User: What is the target?

Expert: It is a small DUF6566 family protein from Comamonadaceae, possibly one domain of a longer chain. Every structure and binding effect here is a prediction, as none of the binders has been made or tested.

User: The target sequence is MSAFAPIEHAGYCARVSTERKSTHRWRAAVCIERGAEFTRLKTETAPRRAVPNDFPSEEQAVLAAYDYARALIDAGRV

The starting design, an 83-residue minibinder, is SLSPEQEAQVEEVADLLMAAIKSDDPERRERIRAQISQYPPEVVEEAARRFKEWLKKNGKSTPRAEYYLAFILAKAQRRAAAQ

Folding the sequences together gives this model.
Amino acid sequence: MSAFAPIEHAGYCARVSTERKSTHRWRAAVCIERGAEFTRLKTETAPRRAVPNDFPSEEQAVLAAYDYARALIDAGRV
Amino acid sequence: SLSPEQEAQVEEVADLLMAAIKSDDPERRERIRAQISQYPPEVVEEAARRFKEWLKKNGKSTPRAEYYLAFILAKAQRRAAAQ
């Protein structure tokens, strides 16, 4: 499983991870925490959430995961 | 600090990053990413950081650009750690 740089949105910090299932099949997951808790705790305390769908490339999985994390934050589902 | 040759490479990578962000074609973006991977990872890291700041300074930062640069930066950092 590969991890990617966190992004910040609306006071939250989103981490993305991906896993290659086959040559053209990638899955992603997100972990969303408040920015202050991320900085202070230095660990993931929120559960990982599976991003819907498989993706044909690592790039597509990562971009979809960041978009999914932002949508969750905007909907208050953090 | 970067050498003059590396400074020129940073500009080349920045042009590639611009092209990738503007493209709606996943296959073209993959080819551009392959070209970026031919540069030293420290050059790619610096280019990604400078390009992000340029987008912010010029009011052109978007979530798409931010996420793509985060992806590129993470890949470059991974390459650098493997050296």

Where does it sit?

Expert: Its fourth helix lies against the target's N-terminal stretch and the helix carrying Glu58 to Arg70. That surface mixes nonpolar side chains, such as Phe4, Ile7 and Val62, with charged ones.

User: What do Q35E, Y67R and F71Y do together?

Expert: The modelled interface deteriorates sharply, leaving no reliable pose. In the starting design, binder Gln35 has no steady contact, Tyr67 hydrogen-bonds to target Arg70, and Phe71 rests on target Phe4, Glu58, Glu59 and Val62. An arginine at 67 might repel target Arg70, but the three edits cannot be separated.

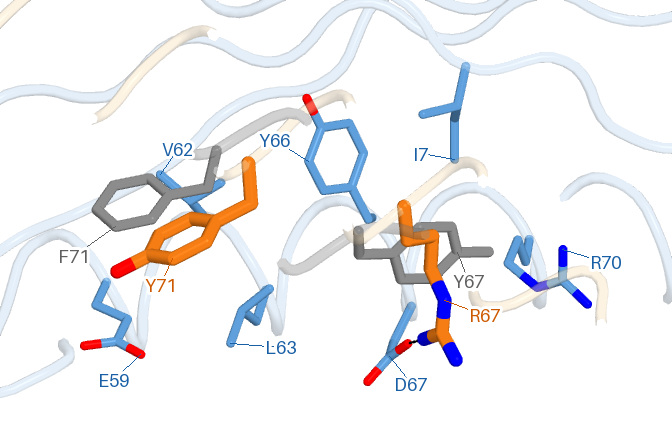
Y67R and F71Y are shown near target Val62, Tyr66 and Arg70, with old side chains gray, new ones orange and target residues blue. Each close-up shows one of several predicted models, with close polar atoms joined by dashes; the text counts only contacts that most of the models share.

User: And F71M, in the fourth helix?

Expert: Here too the modelled interface deteriorates badly, and the binder cannot be placed with confidence. Flexible methionine probably cannot replace the broad, rigid ring lying against target Phe4 and Val62.

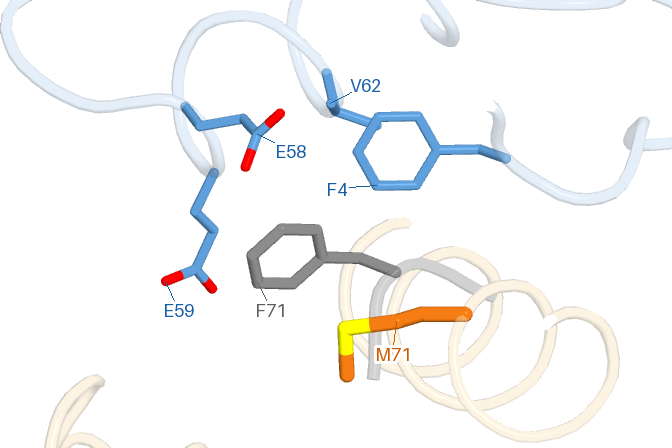
F71M is shown with target Phe4, Glu58, Glu59 and Val62.

User: How about R78E, near that helix's end?

Expert: The modelled interface improves. Binder Arg78 touches target Ser2 and hydrogen-bonds to the backbone of Ala3, whereas glutamate hydrogen-bonds to Ser2. An acid may suit this spot near the target's amino terminus. This mutant becomes the template, the best design so far and the base for further edits.

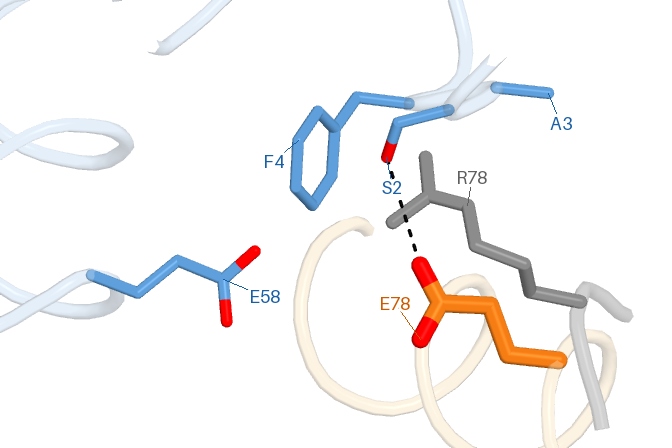
R78E is shown with target Ser2, Ala3, Phe4 and Glu58.

User: What follows from E78A?

Expert: The modelled interface deteriorates greatly, with no dependable pose. Alanine's methyl group cannot make the hydrogen bond to target Ser2, which suggests that a polar side chain is useful here.

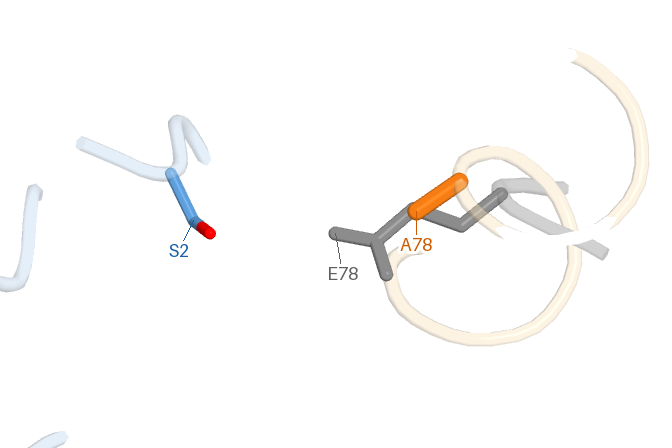
E78A is shown beside target Ser2.

User: What about A70N, midway along the fourth helix?

Expert: With it, the modelled interface improves greatly. Binder Ala70 only rests against target Tyr66. Asparagine keeps that contact and hydrogen-bonds to both Tyr66 and the target's Ala5 backbone. Its amide can donate and accept bonds, so it plausibly ties the target's loop and helix together. Elsewhere, binder Arg31 gains a salt bridge to target Glu8, while binder Arg29 loses its bridge to Glu59. The template now includes Asn70.

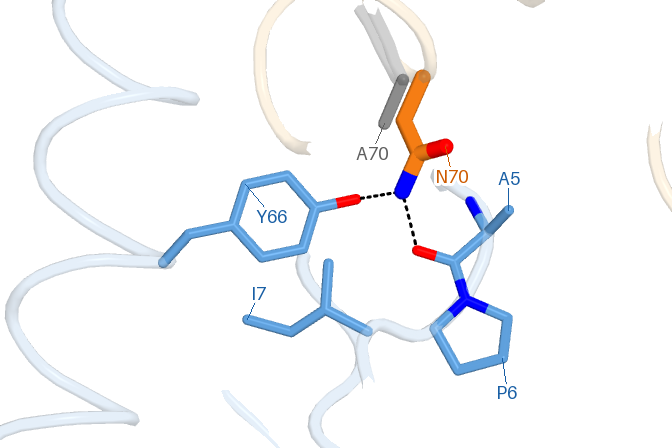
A70N is shown with target Ala5, Pro6, Ile7 and Tyr66.

User: How does F71L fare?

Expert: The modelled interface deteriorates severely, and no convincing pose emerges. Leucine is hydrophobic but, like methionine, lacks a flat ring, so the patch around target Phe4 and Val62 seems to need more than a greasy side chain.

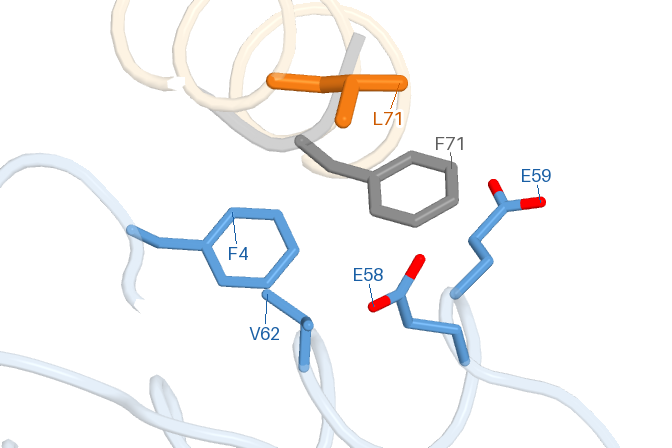
F71L is shown with target Phe4, Glu58, Glu59 and Val62.

User: And E12R, A20L and A34R, in the first two helices?

Expert: Together they make the modelled interface deteriorate markedly. None of these positions steadily touches the target, before or after. Binder Arg31 loses target Glu8, while binder Arg29 and Arg33 form salt bridges with target Glu59. The effect appears indirect, and the contacts do not identify its source.

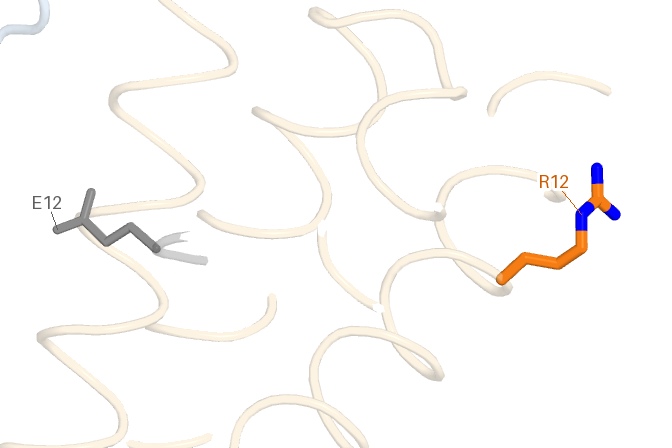
E12R is shown with the old binder laid onto the new pose and no target residue close enough to draw.

User: What does E78D do?

Expert: The modelled interface holds about level. The shorter acid still hydrogen-bonds to target Ser2 and also nestles against it, so either length seems adequate. The template keeps Glu78.

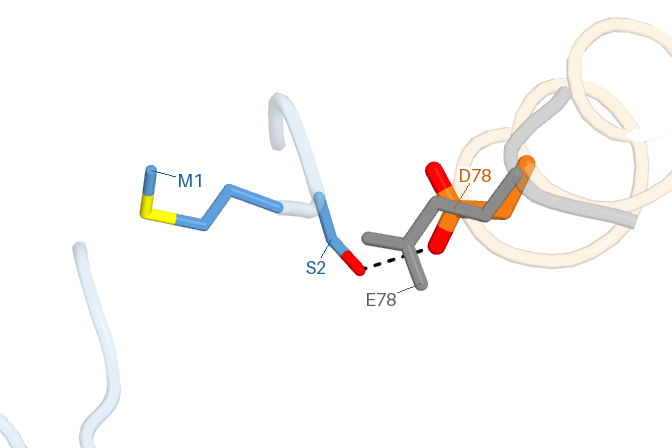
E78D is shown with target Met1 and Ser2.

User: And the same swap earlier in that helix, E66D?

Expert: The modelled interface deteriorates steeply. Both acids touch target Ile7, though nearby contacts rearrange, with binder Arg64 leaving target Leu63 and binder Tyr68 leaving Glu59. Aspartate's shorter reach and weaker helix preference may matter, but the contacts give no clear explanation.

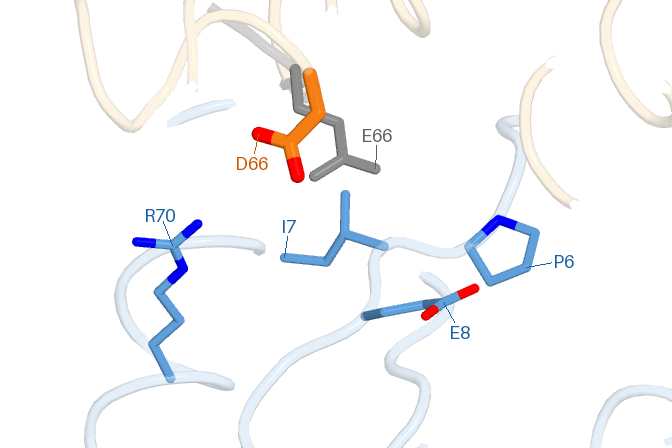
E66D is shown with target Pro6, Ile7, Glu8 and Arg70.

User: What about A34Q, T62S and A74S together?

Expert: The result is a large deterioration of the modelled interface. Binder positions 34 and 62 have no steady target contact in either form. Ser74 keeps alanine's contact with target Phe4 and adds a hydrogen bond to the Ala5 backbone. However, salt bridges from binder Arg31 to target Glu8 and from binder Arg64 to target Asp67 disappear. An added hydrogen bond is no guarantee, and no single edit can be blamed.

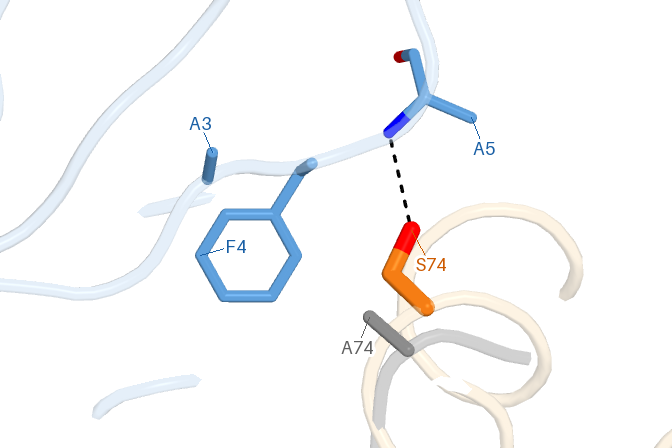
A74S is shown with target Ala3, Phe4 and Ala5.

User: What happens with E27A, Y67D and I72V?

Expert: The modelled interface improves. Binder positions 27 and 72 make no steady contact before or after. Binder Tyr67 spreads over target Ile7, Leu63, Tyr66 and Asp67. Of these, aspartate keeps only Tyr66, but it forms a salt bridge with target Arg70, which also gains a hydrogen bond to the binder's Pro63 backbone. That pairing may outweigh the like charge of target Asp67 nearby, though the credit belongs to the set. All three edits enter the template.

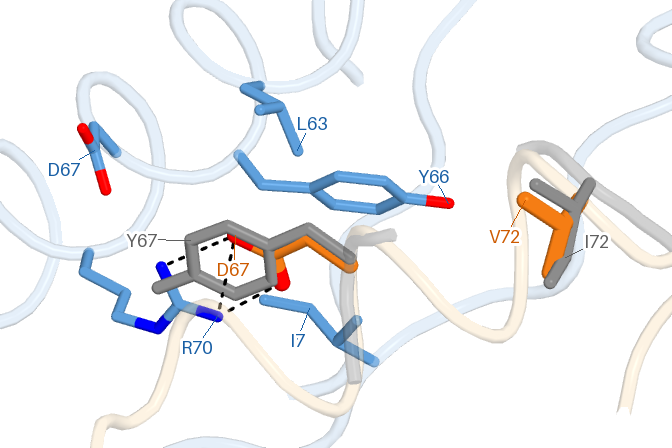
Y67D and I72V are shown with target Ile7, Leu63, Tyr66, Asp67 and Arg70.

User: How does E66Q compare?

Expert: The modelled interface deteriorates heavily. Glutamine loses glutamate's contact with target Ile7, and the binder shifts, giving up its bonds from Arg28 and Arg31 to target Glu8. Since aspartate also does poorly, both length and charge seem to count at binder position 66.

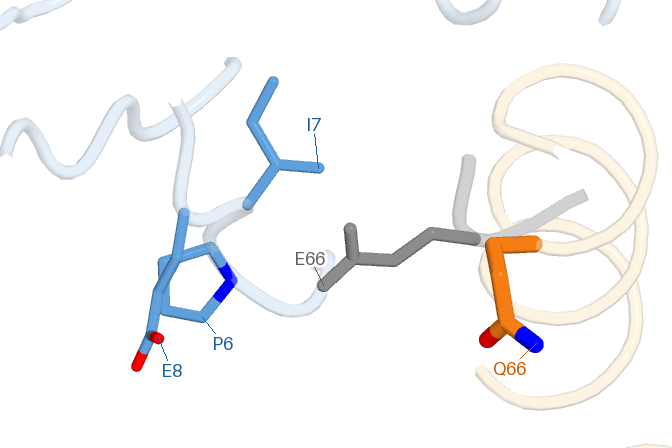
E66Q is shown with target Pro6, Ile7 and Glu8.

User: And D67E in the binder?

Expert: The modelled interface deteriorates drastically, and the pose becomes uncertain. The binder's aspartate pairs with target Arg70 while sitting close to target Asp67. An extra methylene could spoil that balance despite preserving the charge.

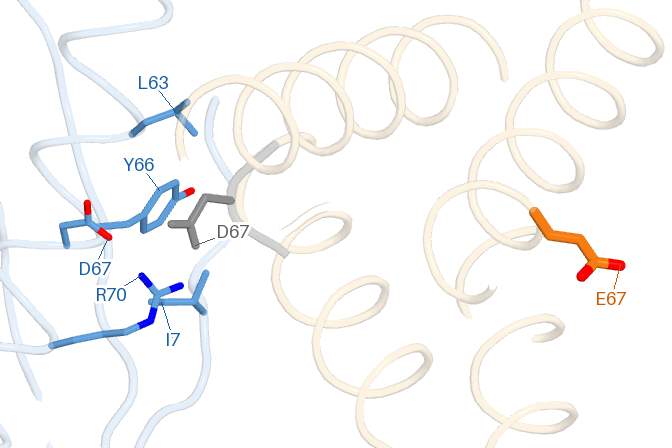
D67E is laid onto the earlier pose, near target Tyr66, Asp67 and Arg70.

User: What do R64M, E66M and Y68M do?

Expert: They make the modelled interface deteriorate greatly, with no trustworthy placement. In the template, binder Arg64 touches target Leu63 and pairs with target Asp67, binder Glu66 meets Ile7, and binder Tyr68 meets Glu59. The methionines remove two charges and a ring at once, and any of these losses could matter.

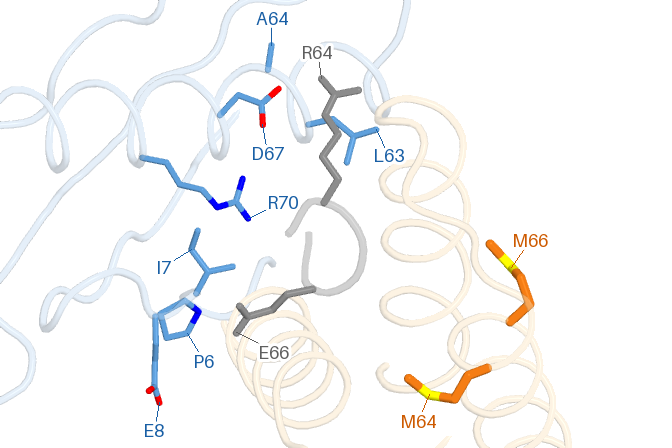
R64M and E66M are laid onto the earlier pose, near target Ile7, Leu63 and Asp67.

User: What about F71Y alone?

Expert: The modelled interface is essentially unchanged. Tyrosine still lies against target Glu58, Glu59 and Val62, although it loses Phe4. Set beside methionine and leucine, this suggests that the aromatic ring is what counts. It also hints that the other edits hurt the first mutant, although the template differs now. Phe71 stays.

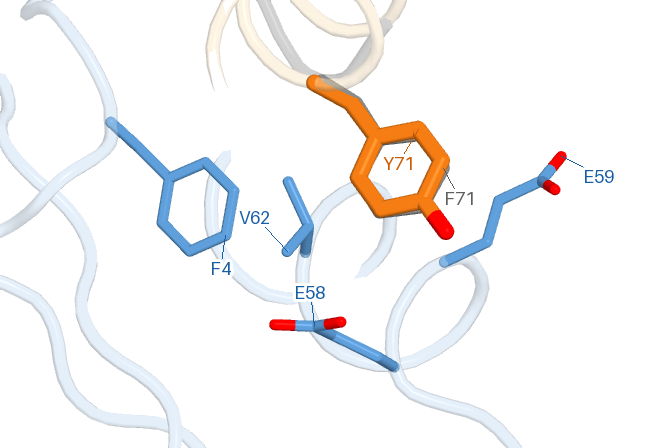
F71Y is shown with target Phe4, Glu58, Glu59 and Val62.

User: And the reversal E78R?

Expert: It leaves the modelled interface much as it is. In this template binder Glu78 no longer has a steady contact, while arginine reaches target Glu58 for a salt bridge. Glutamate's earlier advantage therefore seems to depend on the rest of the binder. The edit is not kept.

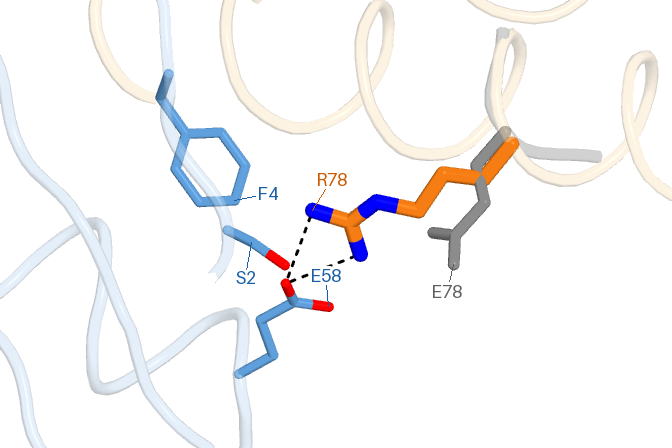
E78R is shown with target Ser2, Phe4 and Glu58.

User: How does R31I, in the second helix, turn out?

Expert: The modelled interface neither improves nor deteriorates appreciably. Isoleucine only grazes target Glu8, where arginine forms a salt bridge, and binder Arg28 loses its hydrogen bond to that residue's backbone. These bonds appear dispensable, though the template retains Arg31.

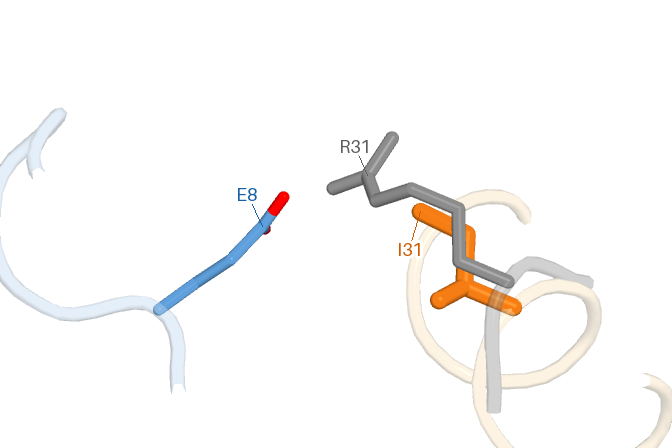
R31I is shown beside target Glu8.

User: What about D67L in the binder?

Expert: The modelled interface deteriorates strongly, without a credible pose. Leucine cannot form the salt bridge to target Arg70 and would put a nonpolar group among charges. Tyrosine, which is tolerated here, can at least hydrogen-bond to that arginine.

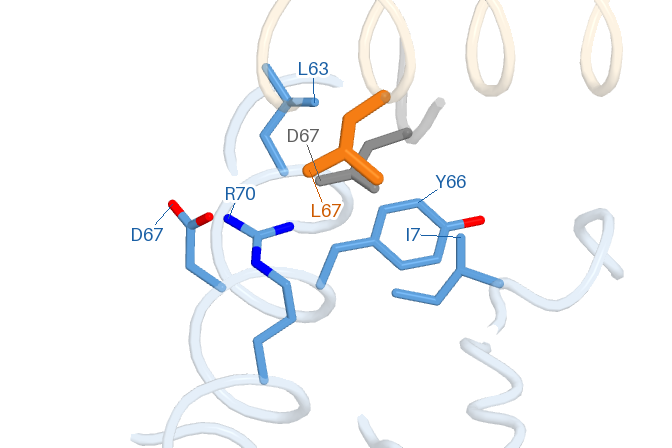
D67L is laid onto the earlier pose, near target Tyr66, Asp67 and Arg70.

User: Which design comes out best overall?

Expert: It is the template carrying E27A, Y67D, A70N, I72V and R78E, whose interface is confidently predicted and greatly improved over the start.

Its sequence is SLSPEQEAQVEEVADLLMAAIKSDDPARRERIRAQISQYPPEVVEEAARRFKEWLKKNGKSTPRAEDYLNFVLAKAQERAAAQ

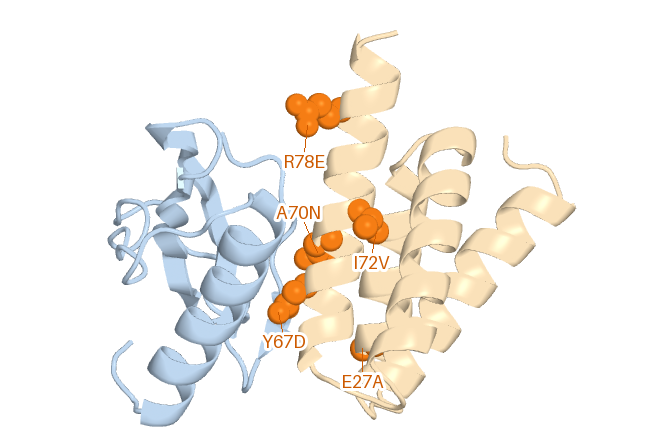
The whole complex is shown with the target pale blue, the binder pale orange and side chains that differ from the start as orange spheres.

User: So what does this target want from a binder?

Expert: The predictions favor an interface carried by the binder's fourth helix. Position 71 needs an aromatic ring over target Val62 and its neighbors, and asparagine at 70 links the target's Ala5 backbone to Tyr66. They favor glutamate at binder position 66, beside target Ile7, and aspartate at 67, facing target Arg70, although that aspartate arrives with two other edits. Binder Arg64, Tyr68, Ala74 and Lys75 complete the surface, but none is varied alone. Position 78 accepts either charge, depending on context, and Arg31 is replaceable.

The predictions argue against methionine or leucine at 71, aspartate or glutamine at 66, glutamate or leucine at 67, and alanine at 78. Even conservative swaps can be costly where the modelled fit seems to depend on exact length and charge.